The starting design was an antibody Fv set against the strands and loops of a bacterial DUF1559 domain-containing protein. All structures and shifts in binding described here were computed rather than measured.

Target sequence: MGSFSDYAENKILDHLFGKGNYTPPTIYVGLSTTDPGDSGAGLSEPSGNGYARVVTTPADWNAAAGGLLDNAHAITLGPATGDWGTLTHFALFDAAGGGHLLLHGALVHPKTIESGDSARFAGGELTVTLD

Starting design: VH: QVQLVQSGAEVKKPGSSVKVSCKASGYTFNKFSIEWVRQAPGQGLEWMGIIYTLSGRTDYNQRFKGRVTITADESTSTAYMELSSLRSEDTAVYYCARAGYQSGTYLELWGQGTLVTVSS VL: DIVMTQTPLSLSVTPGQPASISCRSSQSLVDSDGFTDLHWYLQKPGQSPQLLIYEVSNRASGVPDRFSGSGSGTDFTLKISRVEAEDVGVYYCMQRLYKEITFGQGTKLEIK

Numbering is sequential along each chain; binder residues are marked VH or VL, and unmarked residues belong to the target. VL surrounded the target's Arg120 with salt bridges from VL Asp31, Asp33, Asp37 and Glu55. VL Tyr98 lay against His73, while VL Lys99 and VH Arg57 paired with Asp70. CDR-H1 made backbone hydrogen bonds to His109, and VH Tyr52 and Leu54 covered Val108. Each candidate was compared with its parent sequence, the best design up to that point.

Changing VL aspartate 37 to arginine, in CDR-L1, was predicted to weaken binding greatly. The aspartate had formed a salt bridge with Arg120, and the candidate could not be placed reliably on the target. A long, positive side chain probably repelled the arginine that the acid had attracted.

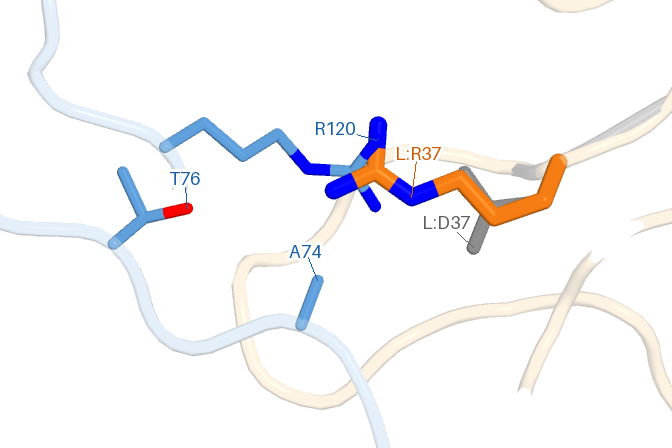
VL aspartate 37 (gray) to arginine (orange), laid onto the parent pose, with target Ala74, Thr76 and Arg120 (blue). Here and below, any dashes link polar atoms that lie close in one sampled model; the text goes by what most predictions agree on, which may be fewer bonds.

VH leucine 54 to phenylalanine, in CDR-H2, left predicted binding essentially unchanged and was not kept. The ring retained the contact with Val108 and reached Gly124 and Glu125. However, the pose shifted and VH Arg57 lost its hydrogen bonds to Gly124 and Thr127, so gains and losses may have cancelled.

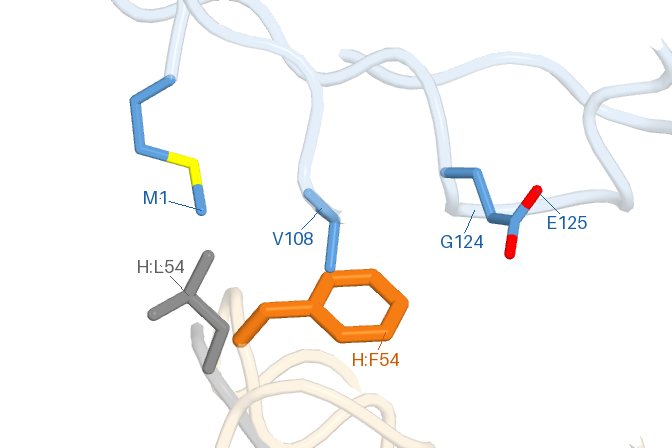
VH leucine 54 to phenylalanine in the candidate's pose, with target Val108, Gly124 and Glu125.

Replacing VH glycine 104 with isoleucine, in CDR-H3, was predicted to diminish binding sharply. The glycine had only grazed Ala122 and Glu125, and no dependable pose emerged with isoleucine. The branched side chain may have lacked room, or the loop may have needed glycine's flexibility.

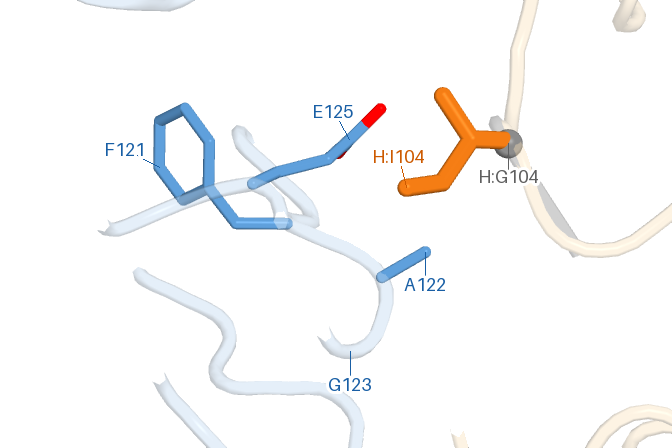
VH glycine 104 to isoleucine, laid onto the parent pose, with target Ala122, Gly123 and Glu125.

In the same loop, VH glutamine 102 to leucine was predicted to boost binding. Glutamine had made no lasting contact, whereas leucine rested against Asp117 and shared a main-chain hydrogen bond with Arg120. VH Tyr101 gained hydrogen bonds to Lys111 and Thr112, and VL Ser32 to Asp60, although VL Lys99 lost its packing against Asp70. The nonpolar side chain plausibly settled the loop against the target's strands. This candidate became the parent sequence.

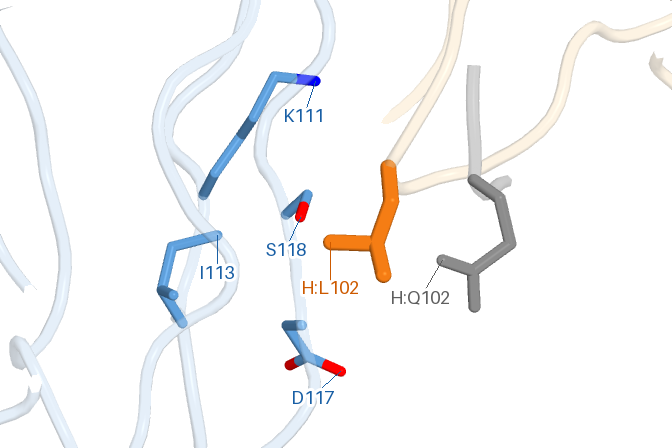
VH glutamine 102 to leucine, with target Lys111, Ile113, Asp117 and Ser118.

The neighbouring change, VH tyrosine 101 to serine, was predicted to weaken binding. Serine preserved the backbone hydrogen bond to Lys111 but gave up the packing on that residue and the hydrogen bond to the Thr112 backbone. It was presumably too short to replace the ring.

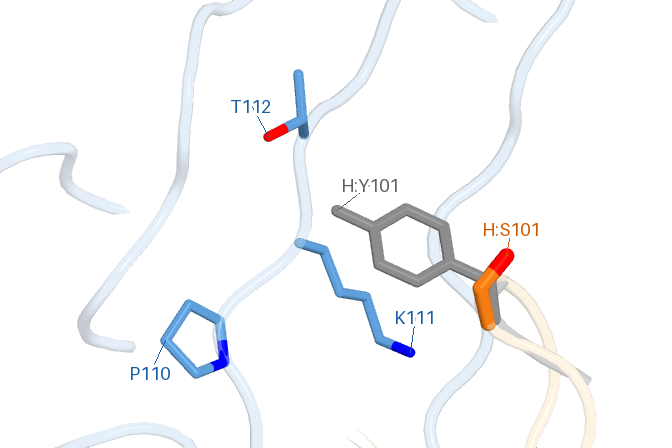
VH tyrosine 101 to serine, with target Pro110, Lys111 and Thr112.

With VL serine 32 changed to methionine, in CDR-L1, binding was predicted to diminish. Hydrogen bonds to Asp60 and His73 gave way to packing against His73. VL Asp31 also lost its hold on Ala74, and VH Thr105 its hydrogen bond to Arg120. The longer, nonpolar side chain may have fitted this polar site poorly.

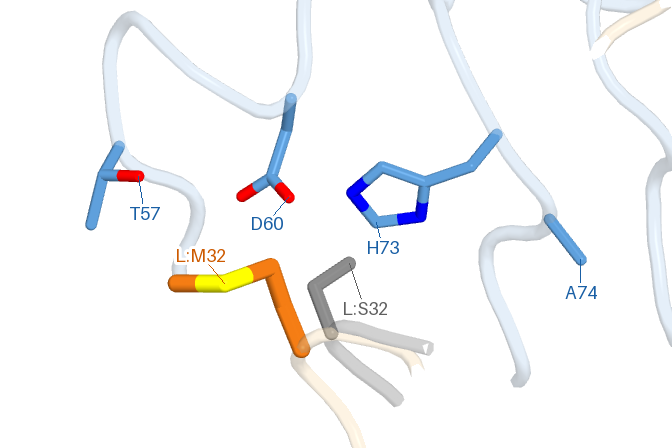
VL serine 32 to methionine, with target Asp60, His73 and Ala74.

VL phenylalanine 35 to tyrosine, also in CDR-L1, made little difference to predicted binding, and phenylalanine was retained. Either ring lay against Thr76 and Arg120, and the added hydroxyl found no evident partner.

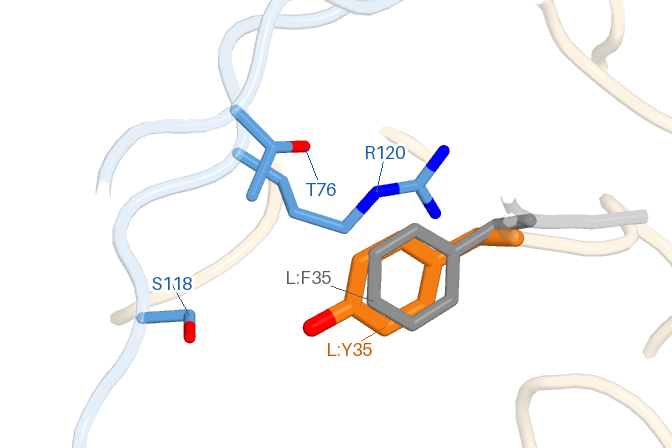
VL phenylalanine 35 to tyrosine, with target Thr76, Ser118 and Arg120.

Changing VH tyrosine 101 to threonine was predicted to weaken binding severely. As with serine, only the backbone hydrogen bond to Lys111 survived. A hydroxyl close to the main chain apparently could not substitute for a ring that lay along Lys111 and reached toward Thr112.

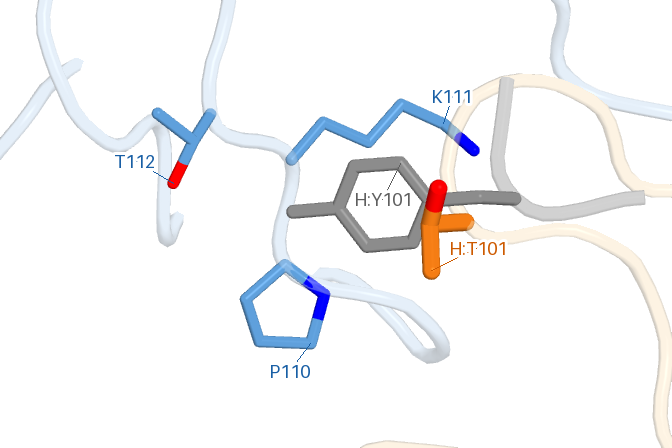
VH tyrosine 101 to threonine, with target Pro110, Lys111 and Thr112.

VH leucine 54 to tyrosine was predicted to diminish binding. The new ring still met Val108, but VH Tyr52 lost that contact and VL Asp33 parted from Ala74, despite added packing elsewhere on His109 and Leu68. Because phenylalanine had been tolerated, the hydroxyl was a likelier cause than ring size.

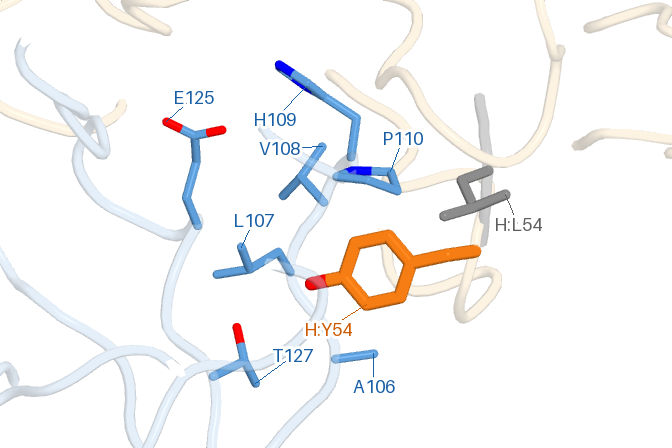
VH leucine 54 to tyrosine, with target Val108, His109, Glu125 and Thr127.

For VH serine 103 to glutamine, in CDR-H3, the prediction was weaker binding. Serine had only brushed Arg120, while glutamine packed against it. That added contact did not explain the result.

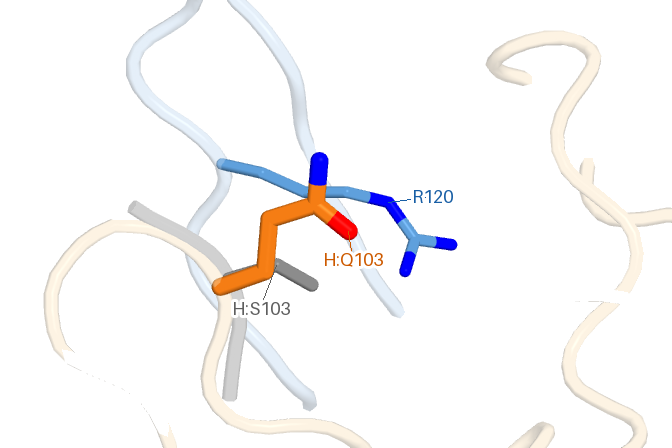
VH serine 103 to glutamine, with target Arg120.

VL serine 32 to aspartate was predicted to be roughly neutral for binding and was not adopted. It removed the hydrogen bonds to Asp60 and His73 and set a negative charge near Asp60. Packing on Ala74 and the bond from VH Thr105 to Arg120 were also lost. Tolerance of these losses suggested that methionine's penalty had owed more to its bulk or nonpolar character than to missing hydrogen bonds.

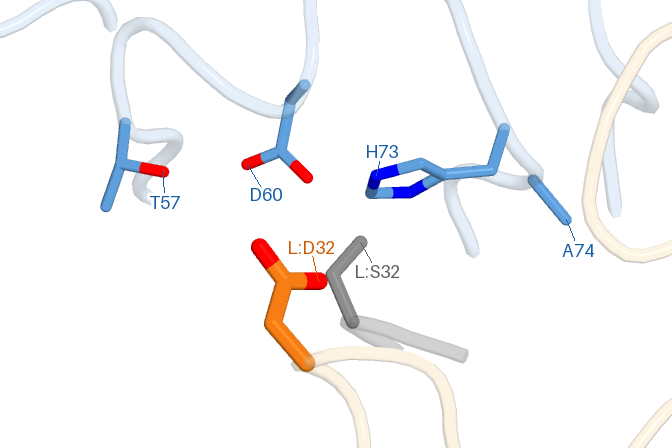
VL serine 32 to aspartate, with target Asp60, His73 and Ala74.

Exchanging VH leucine 102 for glutamate was predicted to diminish binding greatly. Like the original glutamine, glutamate held no stable contact, and the hydrogen bonds that VH Tyr101 and VL Ser32 had gained alongside leucine disappeared. Repulsion from Asp117 may have added to the cost of losing the nonpolar packing.

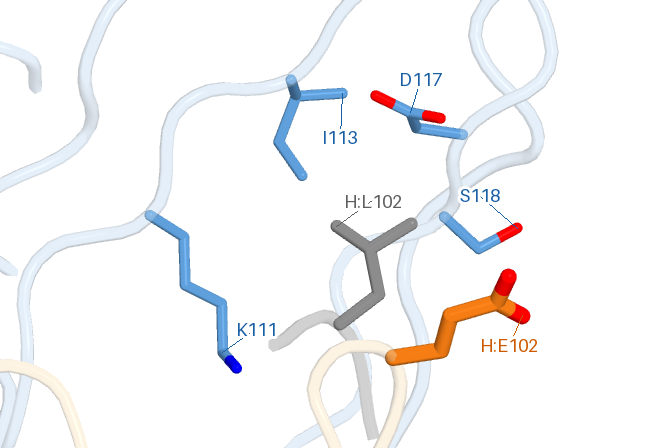
VH leucine 102 to glutamate, with target Lys111, Ile113, Asp117 and Ser118.

VH phenylalanine 32 to tyrosine, in CDR-H1, was predicted to strengthen binding. Both rings made only glancing contact with His109, so the contacts offered no explanation. The change joined VH Leu102 in the parent sequence.

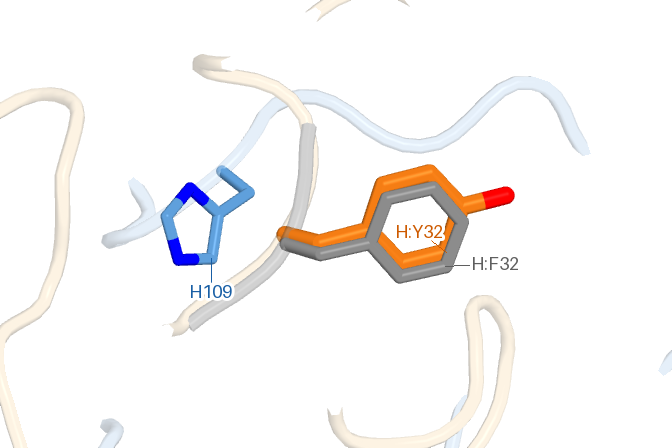
VH phenylalanine 32 to tyrosine, with target His109.

On this parent sequence, VH tyrosine 101 to serine was predicted to weaken binding greatly. The packing on Lys111 and the hydrogen bond to Thr112 were again lost. The backbone bond to Lys111 persisted and VH Leu102 added another, suggesting that main-chain bonding could not compensate for the missing ring.

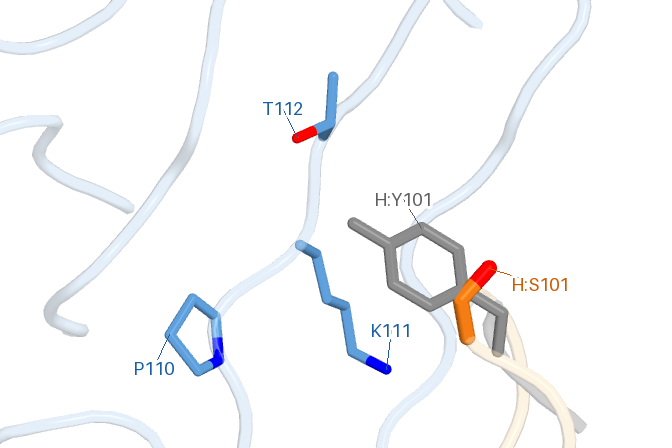
VH tyrosine 101 to serine, shown beside target Pro110, Lys111 and Thr112.

Changing VL aspartate 31 to valine, in CDR-L1, was predicted to boost binding. Valine kept the packing on His73 but surrendered the hydrogen bond to it, the contacts with Ala74 and the salt bridge to Arg120. VL Tyr98 gained contact with Ala72, and VH Leu102 a backbone hydrogen bond to Lys111. Meanwhile VH Leu54 left Val108, VL Ser32 lost its bond to His73, and VL Asp33 parted from Ala74. With other acids already around Arg120, a compact nonpolar group may have been less costly to bury than another carboxylate. The change was kept.

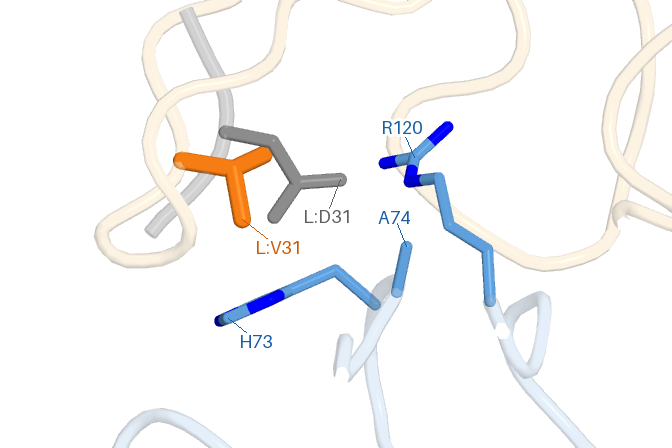
VL aspartate 31 to valine, with target His73, Ala74 and Arg120.

The best design overall combined VH glutamine 102 to leucine, VH phenylalanine 32 to tyrosine and VL aspartate 31 to valine. Its interface was modelled with confidence, and it was predicted to bind far more strongly than the starting design.

Final design: VH: QVQLVQSGAEVKKPGSSVKVSCKASGYTFNKYSIEWVRQAPGQGLEWMGIIYTLSGRTDYNQRFKGRVTITADESTSTAYMELSSLRSEDTAVYYCARAGYLSGTYLELWGQGTLVTVSS VL: DIVMTQTPLSLSVTPGQPASISCRSSQSLVVSDGFTDLHWYLQKPGQSPQLLIYEVSNRASGVPDRFSGSGSGTDFTLKISRVEAEDVGVYYCMQRLYKEITFGQGTKLEIK

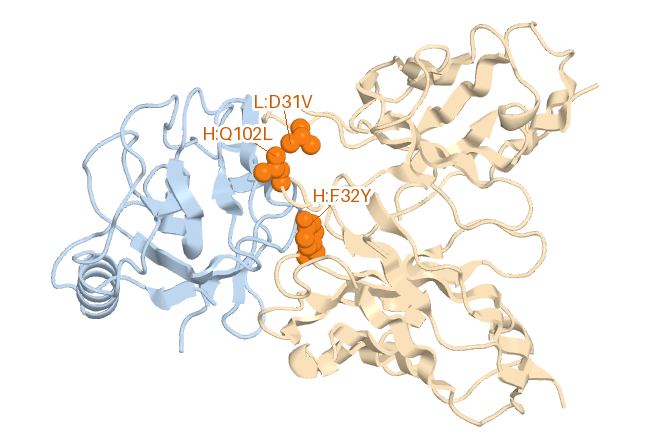
The final complex, with the target pale blue, the binder pale orange and the side chains that differ from the start as orange spheres.

Taken together, the predictions favored a binder that met Arg120 with acids at VL 33, 37 and 55 and an aromatic ring at VL 35, while placing valine at VL 31 against His73. Along the strands bearing Lys111 and Asp117, they favored tyrosine at VH 101 and leucine at VH 102, followed by the small VH Ser103 and Gly104. Near Val108 and His109, tyrosine was preferred at VH 32, and leucine or phenylalanine served at VH 54. Backbone bonds from CDR-H1 to His109 and the salt bridge from VL Lys99 to Asp70 persisted, although their contributions were not isolated. The predictions most strongly disfavored a positive charge at VL 37, an acid at VH 102, a short side chain at VH 101 and bulk at VH 104, with lesser penalties for glutamine at VH 103, tyrosine at VH 54 and methionine at VL 32.